# Fitting a nanobody to a strand and a helix

An exposed strand offers a binder backbone hydrogen bonds, while a neighboring helix offers a contoured surface of nonpolar and polar side chains. The chemical problem at this site is to satisfy both at once, repaying the cost of stripping water from each. The target is a YopT-type cysteine protease domain-containing protein from the Pseudomonas syringae group, and the binder is a nanobody.

Target sequence: TQPLKPPGIARMAQTVASDVAQAGRKHLLSLRFGNLQGHGIACSCEGDQFKLFDPHLGELHSSRSAAPQMLKALIDYYESLNYDVACVNEFRVS

Starting nanobody: DVQLVESGGGLVQAGGSLRLSCAASGFTVIDYNMYWGRQAPGKGREWVSGIWRGVDIEAYASSVKGRFTISRDNAKNTLYLQMNNLKPEDTALYYCVKSSTGTGKAIFHWSPDDYWGQGTQVTVSS

In silico complex, binder last:
């Protein structure tokens, strides 16, 4: 049998966005790398404005509909630095 | 023929506001990642804010978050930076930057091939 491939970055970004880019919600995200290191990110959604704070990249703003693209860009960035993103853990704060 | 013409700089007191404009020609601003950078006297160039091609995804350096707002007017092919609550440390020559690439990978900072305008001076007095 062929081995299963892991979900792609685009699917991971879409799944996370569907959970966190909902009006009135605030989350902490933990990007878990293959080397077991984590990277903490804060995000919030107020109306149609999704905001994300990454201590290394600063603050990102988008509409709710663009949140998957923003999250994919973020994951792609860390992948380009050879941080293999294995999963994203979500912790709803409000 | 790519051209970026910044304007709107000037002398302002601390706590004041300015709106910078970058009139673009030779390309369509929505098709490229666009950035604002600045260079204070005796310092290197600092990335300030960016807006992604094709979508309204905005990014802000920690030093300016909550005070600066990037936007674009696609009908006028113009990029803006609204700067509020200005501080003396915001004094710098401000540049509009057009990305050379914007496909495939996330781009959060400029690259060596990006096109820079001539800049507009912002001076914030205490």
């Amino acid at each position: 049998t062929q081995p299963l491939k892991p979900p792609g970055i685009a699917r991971m970004a879409q799944t996370v966005a569907s959970d966190v880019a909902q009006a009135g919600r605030k989350h902490l995200l933990s990007l878990r790398f293959g080397n077991l290191q984590g990277h903490g990110i804060a995000c919030s959604c107020e109306g149609d404005q999704f905001k994300l704070f990454d201590p290394h990249l600063g603050e990102l703003h988008s509409s709710r509909s663009a949140a998957p693209q923003m999250l994919k860009a973020l994951i792609d960035y860390y992948e380009s630095l050879n941080y293999d993103v294995a999963c994203v853990n979500e912790f709803r704060v409000s | 023929d790519v051209q970026l013409v910044e304007s709107g700089g000037g002398l302002v007191q601390a706590g004041g506001s300015l709106r910078l404009s970058c009139a673009a020609s030779g390309f369509t601003v929505i098709d490229y990642n666009m950035y604002w950078g600045r260079q204070a006297p005796g310092k290197g160039r600092e990335w300030v804010s960016g807006i992604w091609r094709g979508v309204d995804i905005e990014a802000y350096a920690s030093s300016v978050k909550g005070r600066f707002t990037i936007s674009r007017d696609n009908a006028k092919n113009t990029l803006y930076l609204q700067m509020n609550n200005l501080k003396p440390e915001d004094t710098a020559l401000y540049y509009c930057v057009k990305s050379s690439t914007g496909t495939g990978k996330a781009i959060f900072h400029w690259s060596p091939d990006d096109y820079w305008g001539q800049g507009t001076q912002v001076t914030v007095s205490s």

Residues are numbered sequentially along each chain, without an antibody numbering scheme. All structures and binding effects described here are computed, and none is measured.

At the start, binder Glu58 and Tyr60 form backbone hydrogen bonds with target His61 and Glu59, respectively. Binder Ala59 rests on target Leu60, and binder Lys65 on target Phe53 and Glu59. Ile57 in the binder's CDR2 loop and Phe108 in its CDR3 loop each reach both strand and helix. Every step is compared with the parent sequence, meaning the best design up to that point.

## Step 1

What is the effect of I57R/G104A?

Prediction: The pair is predicted to impair binding. Ile57 lies against target Ser62, Ala66, Gln69 and Met70, while Gly104 in CDR3 has no lasting contact. The variant has no reliable bound structure. A long, charged arginine may suit that partly nonpolar patch poorly, but the two edits cannot be separated.

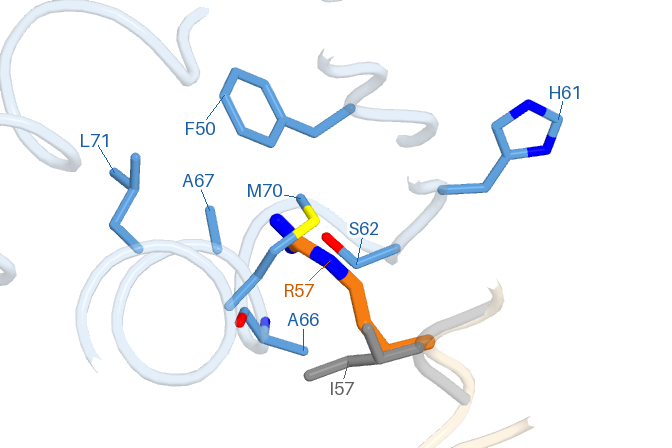
I57R, with the variant overlaid on the earlier pose near target Ser62, Ala66 and Met70; close-ups show the old side chain in gray, the new in orange and target residues in blue. Each close-up shows one of several predicted models, with close polar atoms joined by dashes; the discussion ignores those that don't recur across predictions.

## Step 2

How does I57V fare?

Prediction: It is predicted to weaken binding. Valine keeps isoleucine's branching but is one carbon shorter, and the model no longer places the binder with confidence. In this parent sequence, that carbon may help fill the space by target Ala66, Gln69 and Met70.

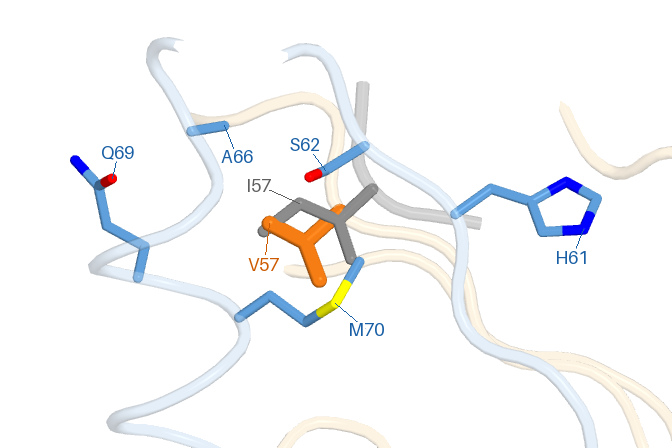
I57V beside target Ser62, Ala66, Gln69 and Met70.

## Step 3

What follows from W52M?

Prediction: This edit is predicted to strengthen binding greatly, and it enters the parent sequence. Both tryptophan and methionine at this CDR2 position only graze target Ala73, so direct contacts do not explain the gain. Perhaps a slimmer, flexible side chain lets the surrounding loops settle against the helix.

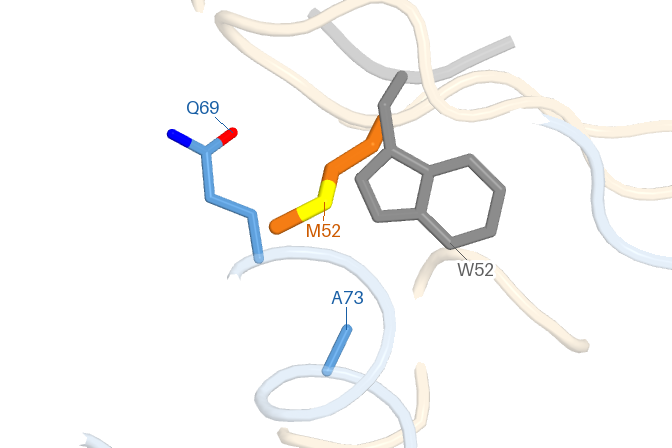
W52M near target Gln69 and Ala73.

## Step 4

What does K105P do?

Prediction: It is predicted to be neutral and is not kept. Lys105 in CDR3 has no steady partner, whereas proline lies against target Asp76 and Tyr77. Any benefit from that contact may be offset by the loss of a positive charge near the aspartate or by a stiffer backbone.

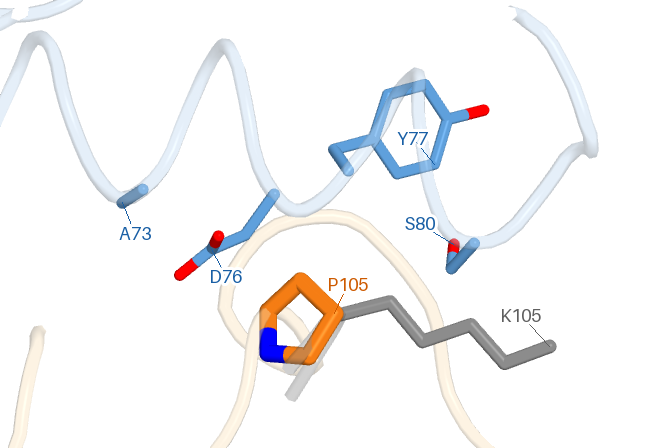
K105P near target Asp76, Tyr77 and Ser80, with the old binder overlaid on the new pose.

## Step 5

How does the complex respond to F108Y?

Prediction: The edit is predicted to be strongly deleterious. Phe108 now nestles among target Leu57, Leu60, Ala73, Leu74 and Tyr77, and with tyrosine the docking becomes uncertain. The added hydroxyl probably finds neither room nor a hydrogen-bond partner in this largely hydrophobic pocket.

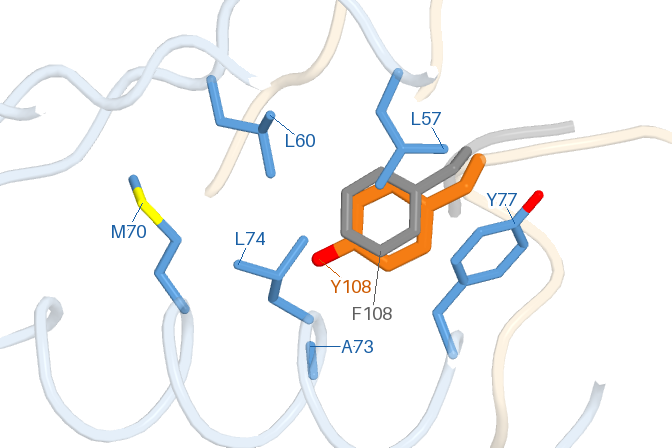
F108Y among target Leu57, Leu60, Ala73, Leu74 and Tyr77.

## Step 6

What happens with M52R?

Prediction: Binding is predicted to weaken sharply. Met52 only brushes target Ala73, yet arginine leaves no dependable model of the complex. Both side chains are flexible, so the likelier difficulty is placing a bulky, charged group where it is partly shielded from water.

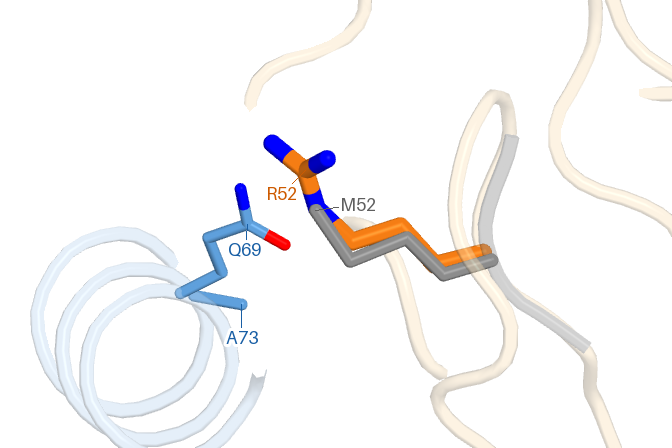
M52R near target Gln69 and Ala73.

## Step 7

What is the effect of D56G?

Prediction: It is predicted to impair binding severely. Asp56 in CDR2 makes glancing contact with target His61 and Ser62. Glycine makes no steady contact, and neighboring binder Ile57 loses its hold on target Ala66. This suggests that the aspartate helps shape the loop, which glycine leaves more mobile.

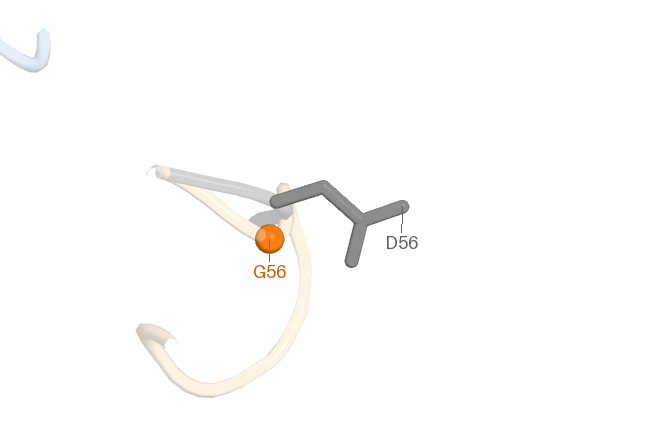
D56G, with no target residue close enough to be drawn.

## Step 8

How does I57W/G104Y fare?

Prediction: Together these edits are predicted to be highly deleterious. Ile57 sits against target Ala66, Gln69 and Met70, Gly104 has no regular partner, and the variant cannot be positioned reliably. An indole ring may be too large for the isoleucine's space, though the tyrosine could also contribute.

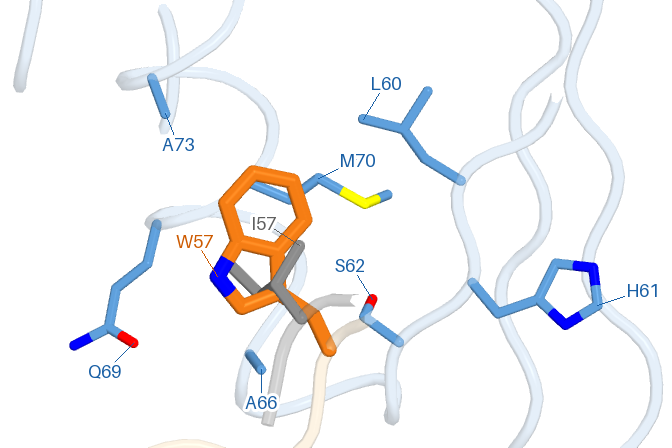
I57W beside target Ala66, Gln69 and Met70.

## Step 9

What follows from G104Y/F108I?

Prediction: The combination is predicted to weaken binding. Tyr104 reaches target Asp76, which glycine does not. Ile108, however, touches only target Leu57, giving up the phenylalanine's contacts with Leu60, Ala73, Leu74 and Tyr77. An underfilled pocket is a plausible cause, although neither edit is tested alone.

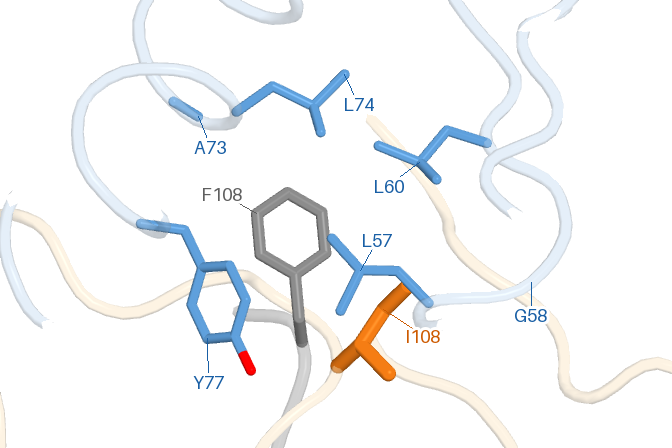
F108I among target Leu57, Leu60, Ala73, Leu74 and Tyr77.

## Step 10

What does I57Q do?

Prediction: A large loss of binding is predicted. No trustworthy arrangement replaces the isoleucine's packing against target Ala66, Gln69 and Met70. Glutamine brings a polar amide to a partly nonpolar surface and lacks the branch near the backbone, and either difference could matter.

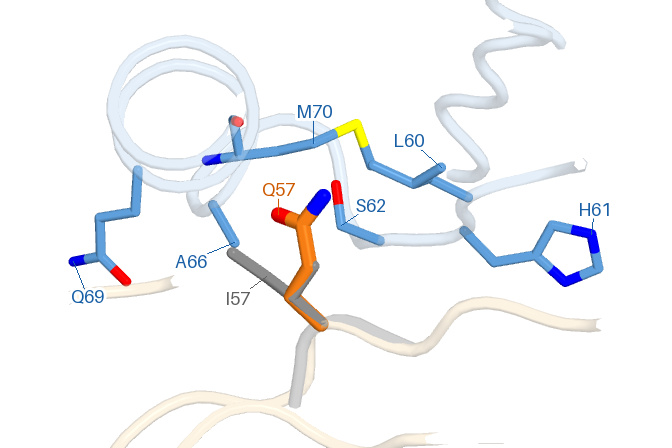
I57Q near target Ala66, Gln69 and Met70, with the variant overlaid on the earlier pose.

## Step 11

How does the complex respond to F108M?

Prediction: This edit is predicted to impair binding greatly. Methionine is hydrophobic, but the binder's placement becomes doubtful. A flexible chain apparently cannot replace the flat, rigid ring that spans from target Leu57 and Leu60 on the strand to Ala73, Leu74 and Tyr77 on the helix.

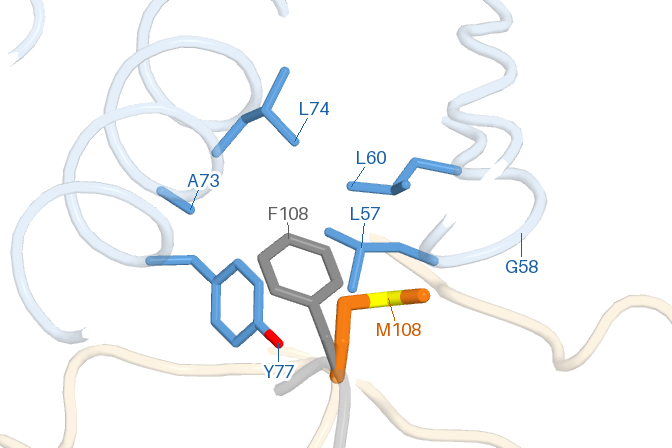
F108M among target Leu57, Leu60, Leu74 and Tyr77.

## Step 12

What happens with A59P/F108L?

Prediction: The pair is predicted to be strongly deleterious. Binder Ala59 ordinarily rests on target Leu60, which also lines the pocket for Phe108, and the variant yields no convincing complex. Proline could distort the paired strand, and leucine could leave the pocket partly empty. Their shares of the loss are unknown.

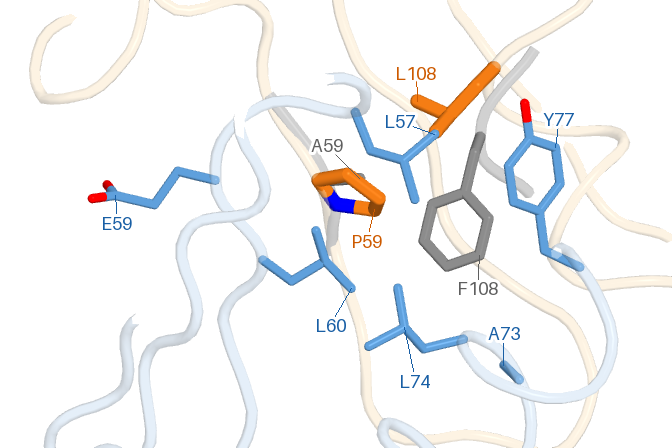
F108L and A59P near target Leu57, Glu59, Leu60 and Tyr77, with the variant overlaid on the earlier pose.

## Step 13

What is the effect of V55T/I57L?

Prediction: These edits are predicted to weaken binding substantially. Val55 in CDR2 leans on target Gln69, and Ile57 on Ala66, Gln69 and Met70. After the edits, the binding geometry is unresolved. Threonine swaps a methyl for a hydroxyl, and leucine moves the branch outward, so either might disturb the fit despite their similar sizes.

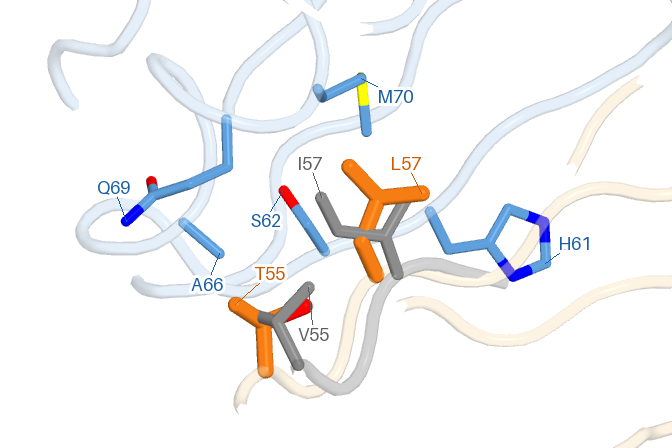
I57L and V55T near target Ala66, Gln69 and Met70.

## Step 14

How does I57L/F108W fare?

Prediction: Binding is predicted to be much weaker. The edits alter both the residue against target Ala66 and Met70 and the residue in the leucine-lined pocket, and no credible pose emerges. Tryptophan may overfill that pocket, but I57L also appears in step 13 and could account for the loss.

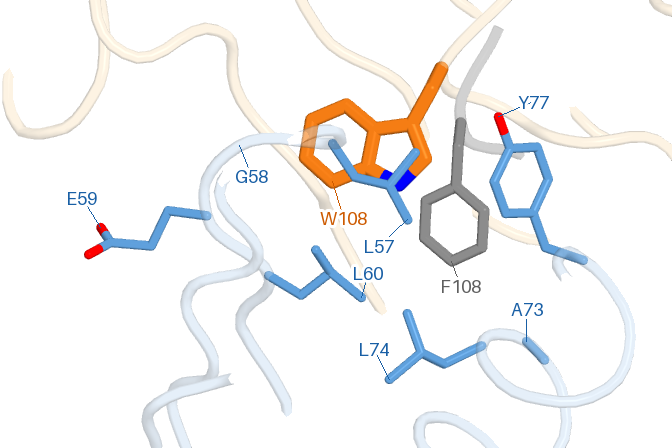
F108W near target Leu57, Leu60, Leu74 and Tyr77, with the variant overlaid on the earlier pose.

## Step 15

What follows from V55L?

Prediction: It is predicted to be deleterious. Leucine touches target Gln69 just as valine does, so the contacts offer no clear explanation. The extra carbon finds no new partner, and the compact valine may suit the loop's shape better.

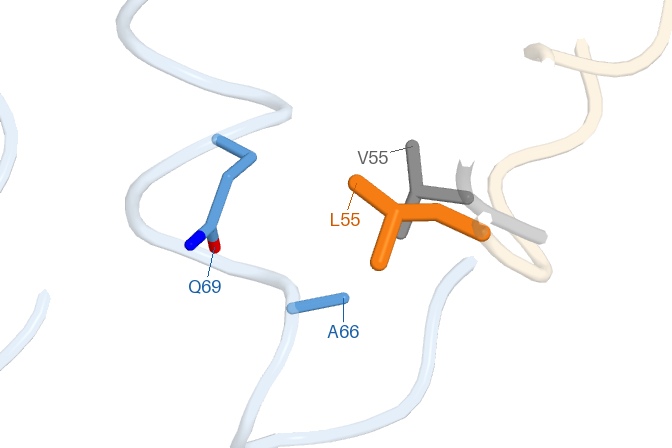
V55L near target Ala66 and Gln69.

## Step 16

What does E58H do?

Prediction: The edit is predicted to be neutral, so the parent sequence keeps Glu58. Histidine preserves the backbone hydrogen bond to target His61 and adds some packing against it. Because the bond uses main-chain atoms, it can survive a change of side chain, and the added contact seems to be worth little.

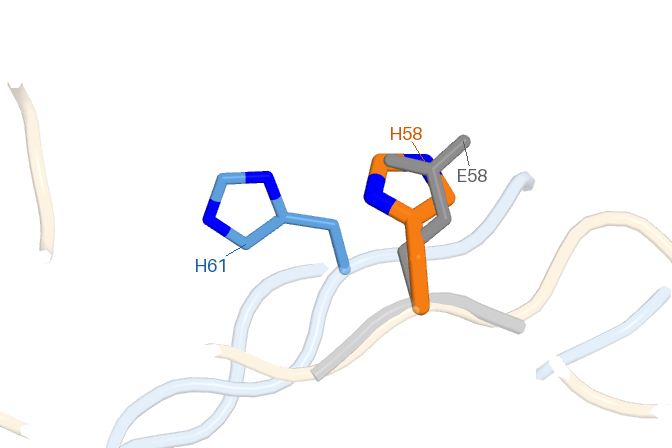
E58H beside target His61.

## Step 17

What happens with E58T?

Prediction: It is predicted to improve binding and joins W52M in the parent sequence. The backbone hydrogen bond to target His61 remains, with no new contact at this position. Threonine's branched side chain favors an extended backbone and may steady the strand pairing. Removing the charge seems an insufficient explanation, since histidine does that too.

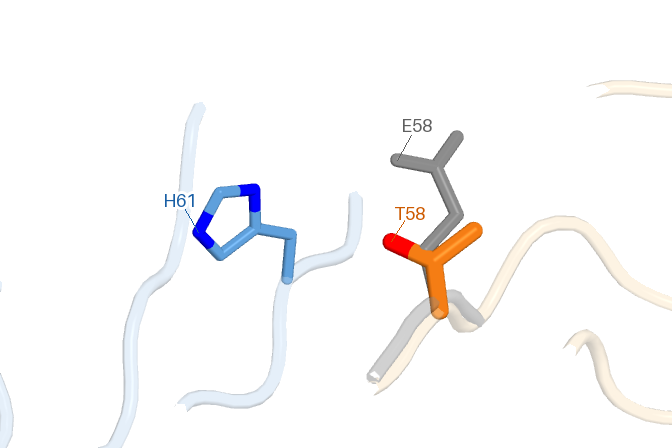
E58T beside target His61.

## Step 18

How does the complex respond to I57S?

Prediction: This edit is predicted to impair binding heavily, and the model finds no secure placement for the binder. Small, polar serine probably cannot cover the surface of target Ala66, Gln69 and Met70 that isoleucine shields from water.

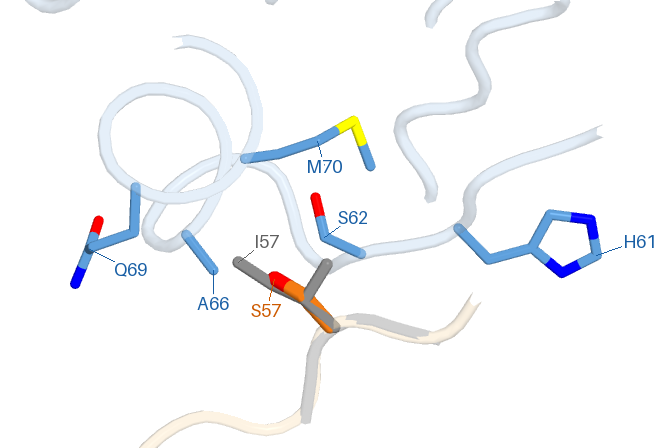
I57S near target Ala66, Gln69 and Met70, with the variant overlaid on the earlier pose.

## Step 19

What is the effect of I57V/T103D?

Prediction: The pair is predicted to be beneficial, and both edits are kept. Val57 retains target Ala66 and Met70 but releases Gln69, which binder Met52 and Val55 now contact. Binder Asp56 gains a hydrogen bond to the backbone of target Ser63. In CDR3, Thr103 has no steady contact, while Asp103 lies near target Asp76, a like-charge pairing that would normally repel.

The shorter valine may let CDR2 settle differently, but neither edit can take the credit alone. I57V by itself is predicted to weaken binding in step 2, where Trp52, Glu58 and Thr103 are present, so its effect may depend on its surroundings.

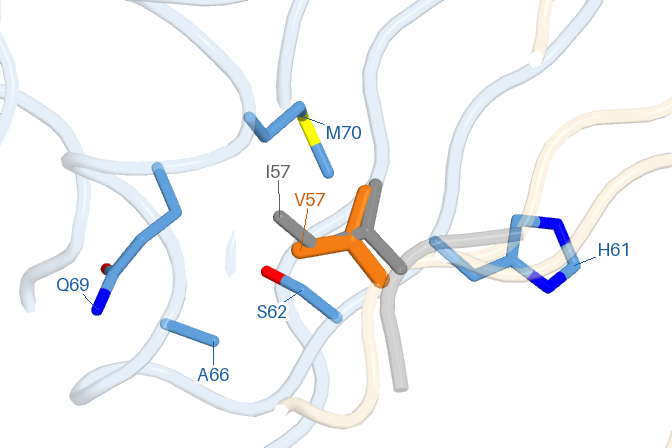
I57V beside target Ser62, Ala66, Gln69 and Met70.

## What this target asks of a binder

The best design carries W52M/I57V/E58T/T103D. It has a confidently modelled interface and is predicted to bind far better than the starting nanobody.

Final nanobody: DVQLVESGGGLVQAGGSLRLSCAASGFTVIDYNMYWGRQAPGKGREWVSGIMRGVDVTAYASSVKGRFTISRDNAKNTLYLQMNNLKPEDTALYYCVKSSTGDGKAIFHWSPDDYWGQGTQVTVSS

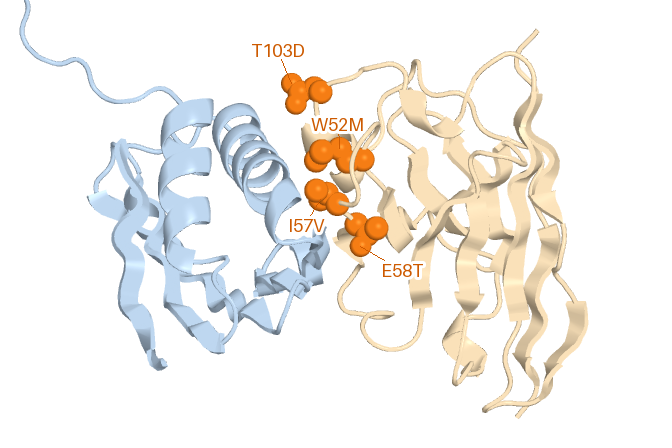
The whole final complex, with the target in pale blue, the binder in pale orange and side chains that differ from the start as orange spheres.

The predictions favor phenylalanine at binder position 108, against target Leu57, Leu60, Ala73 and Tyr77. At binder position 57, they favor a hydrophobic side chain branched next to the backbone and facing target Ala66 and Met70: isoleucine, or valine in the final setting.

Along the strand, the favored design keeps backbone hydrogen bonds from binder Thr58 and Tyr60 to target His61 and Glu59, supported by binder Ala59 and Lys65. Flexible, uncharged Met52 and compact Val55 in the binder meet target Gln69, while binder Asp56 hydrogen-bonds to target Ser63. Binder Lys105 ends up against target Asp76, Tyr77 and Ser80, but the value of that contact, like that of binder Asp103, is unestablished.

The predictions argue against tyrosine or methionine at binder position 108, polar residues at 57, arginine or tryptophan at 52, leucine at 55 and glycine at 56. Other replacements at 57 and 108 also fare poorly, though only in paired edits. Overall, the models favor a close hydrophobic fit on a well-supported backbone over simply adding contacts.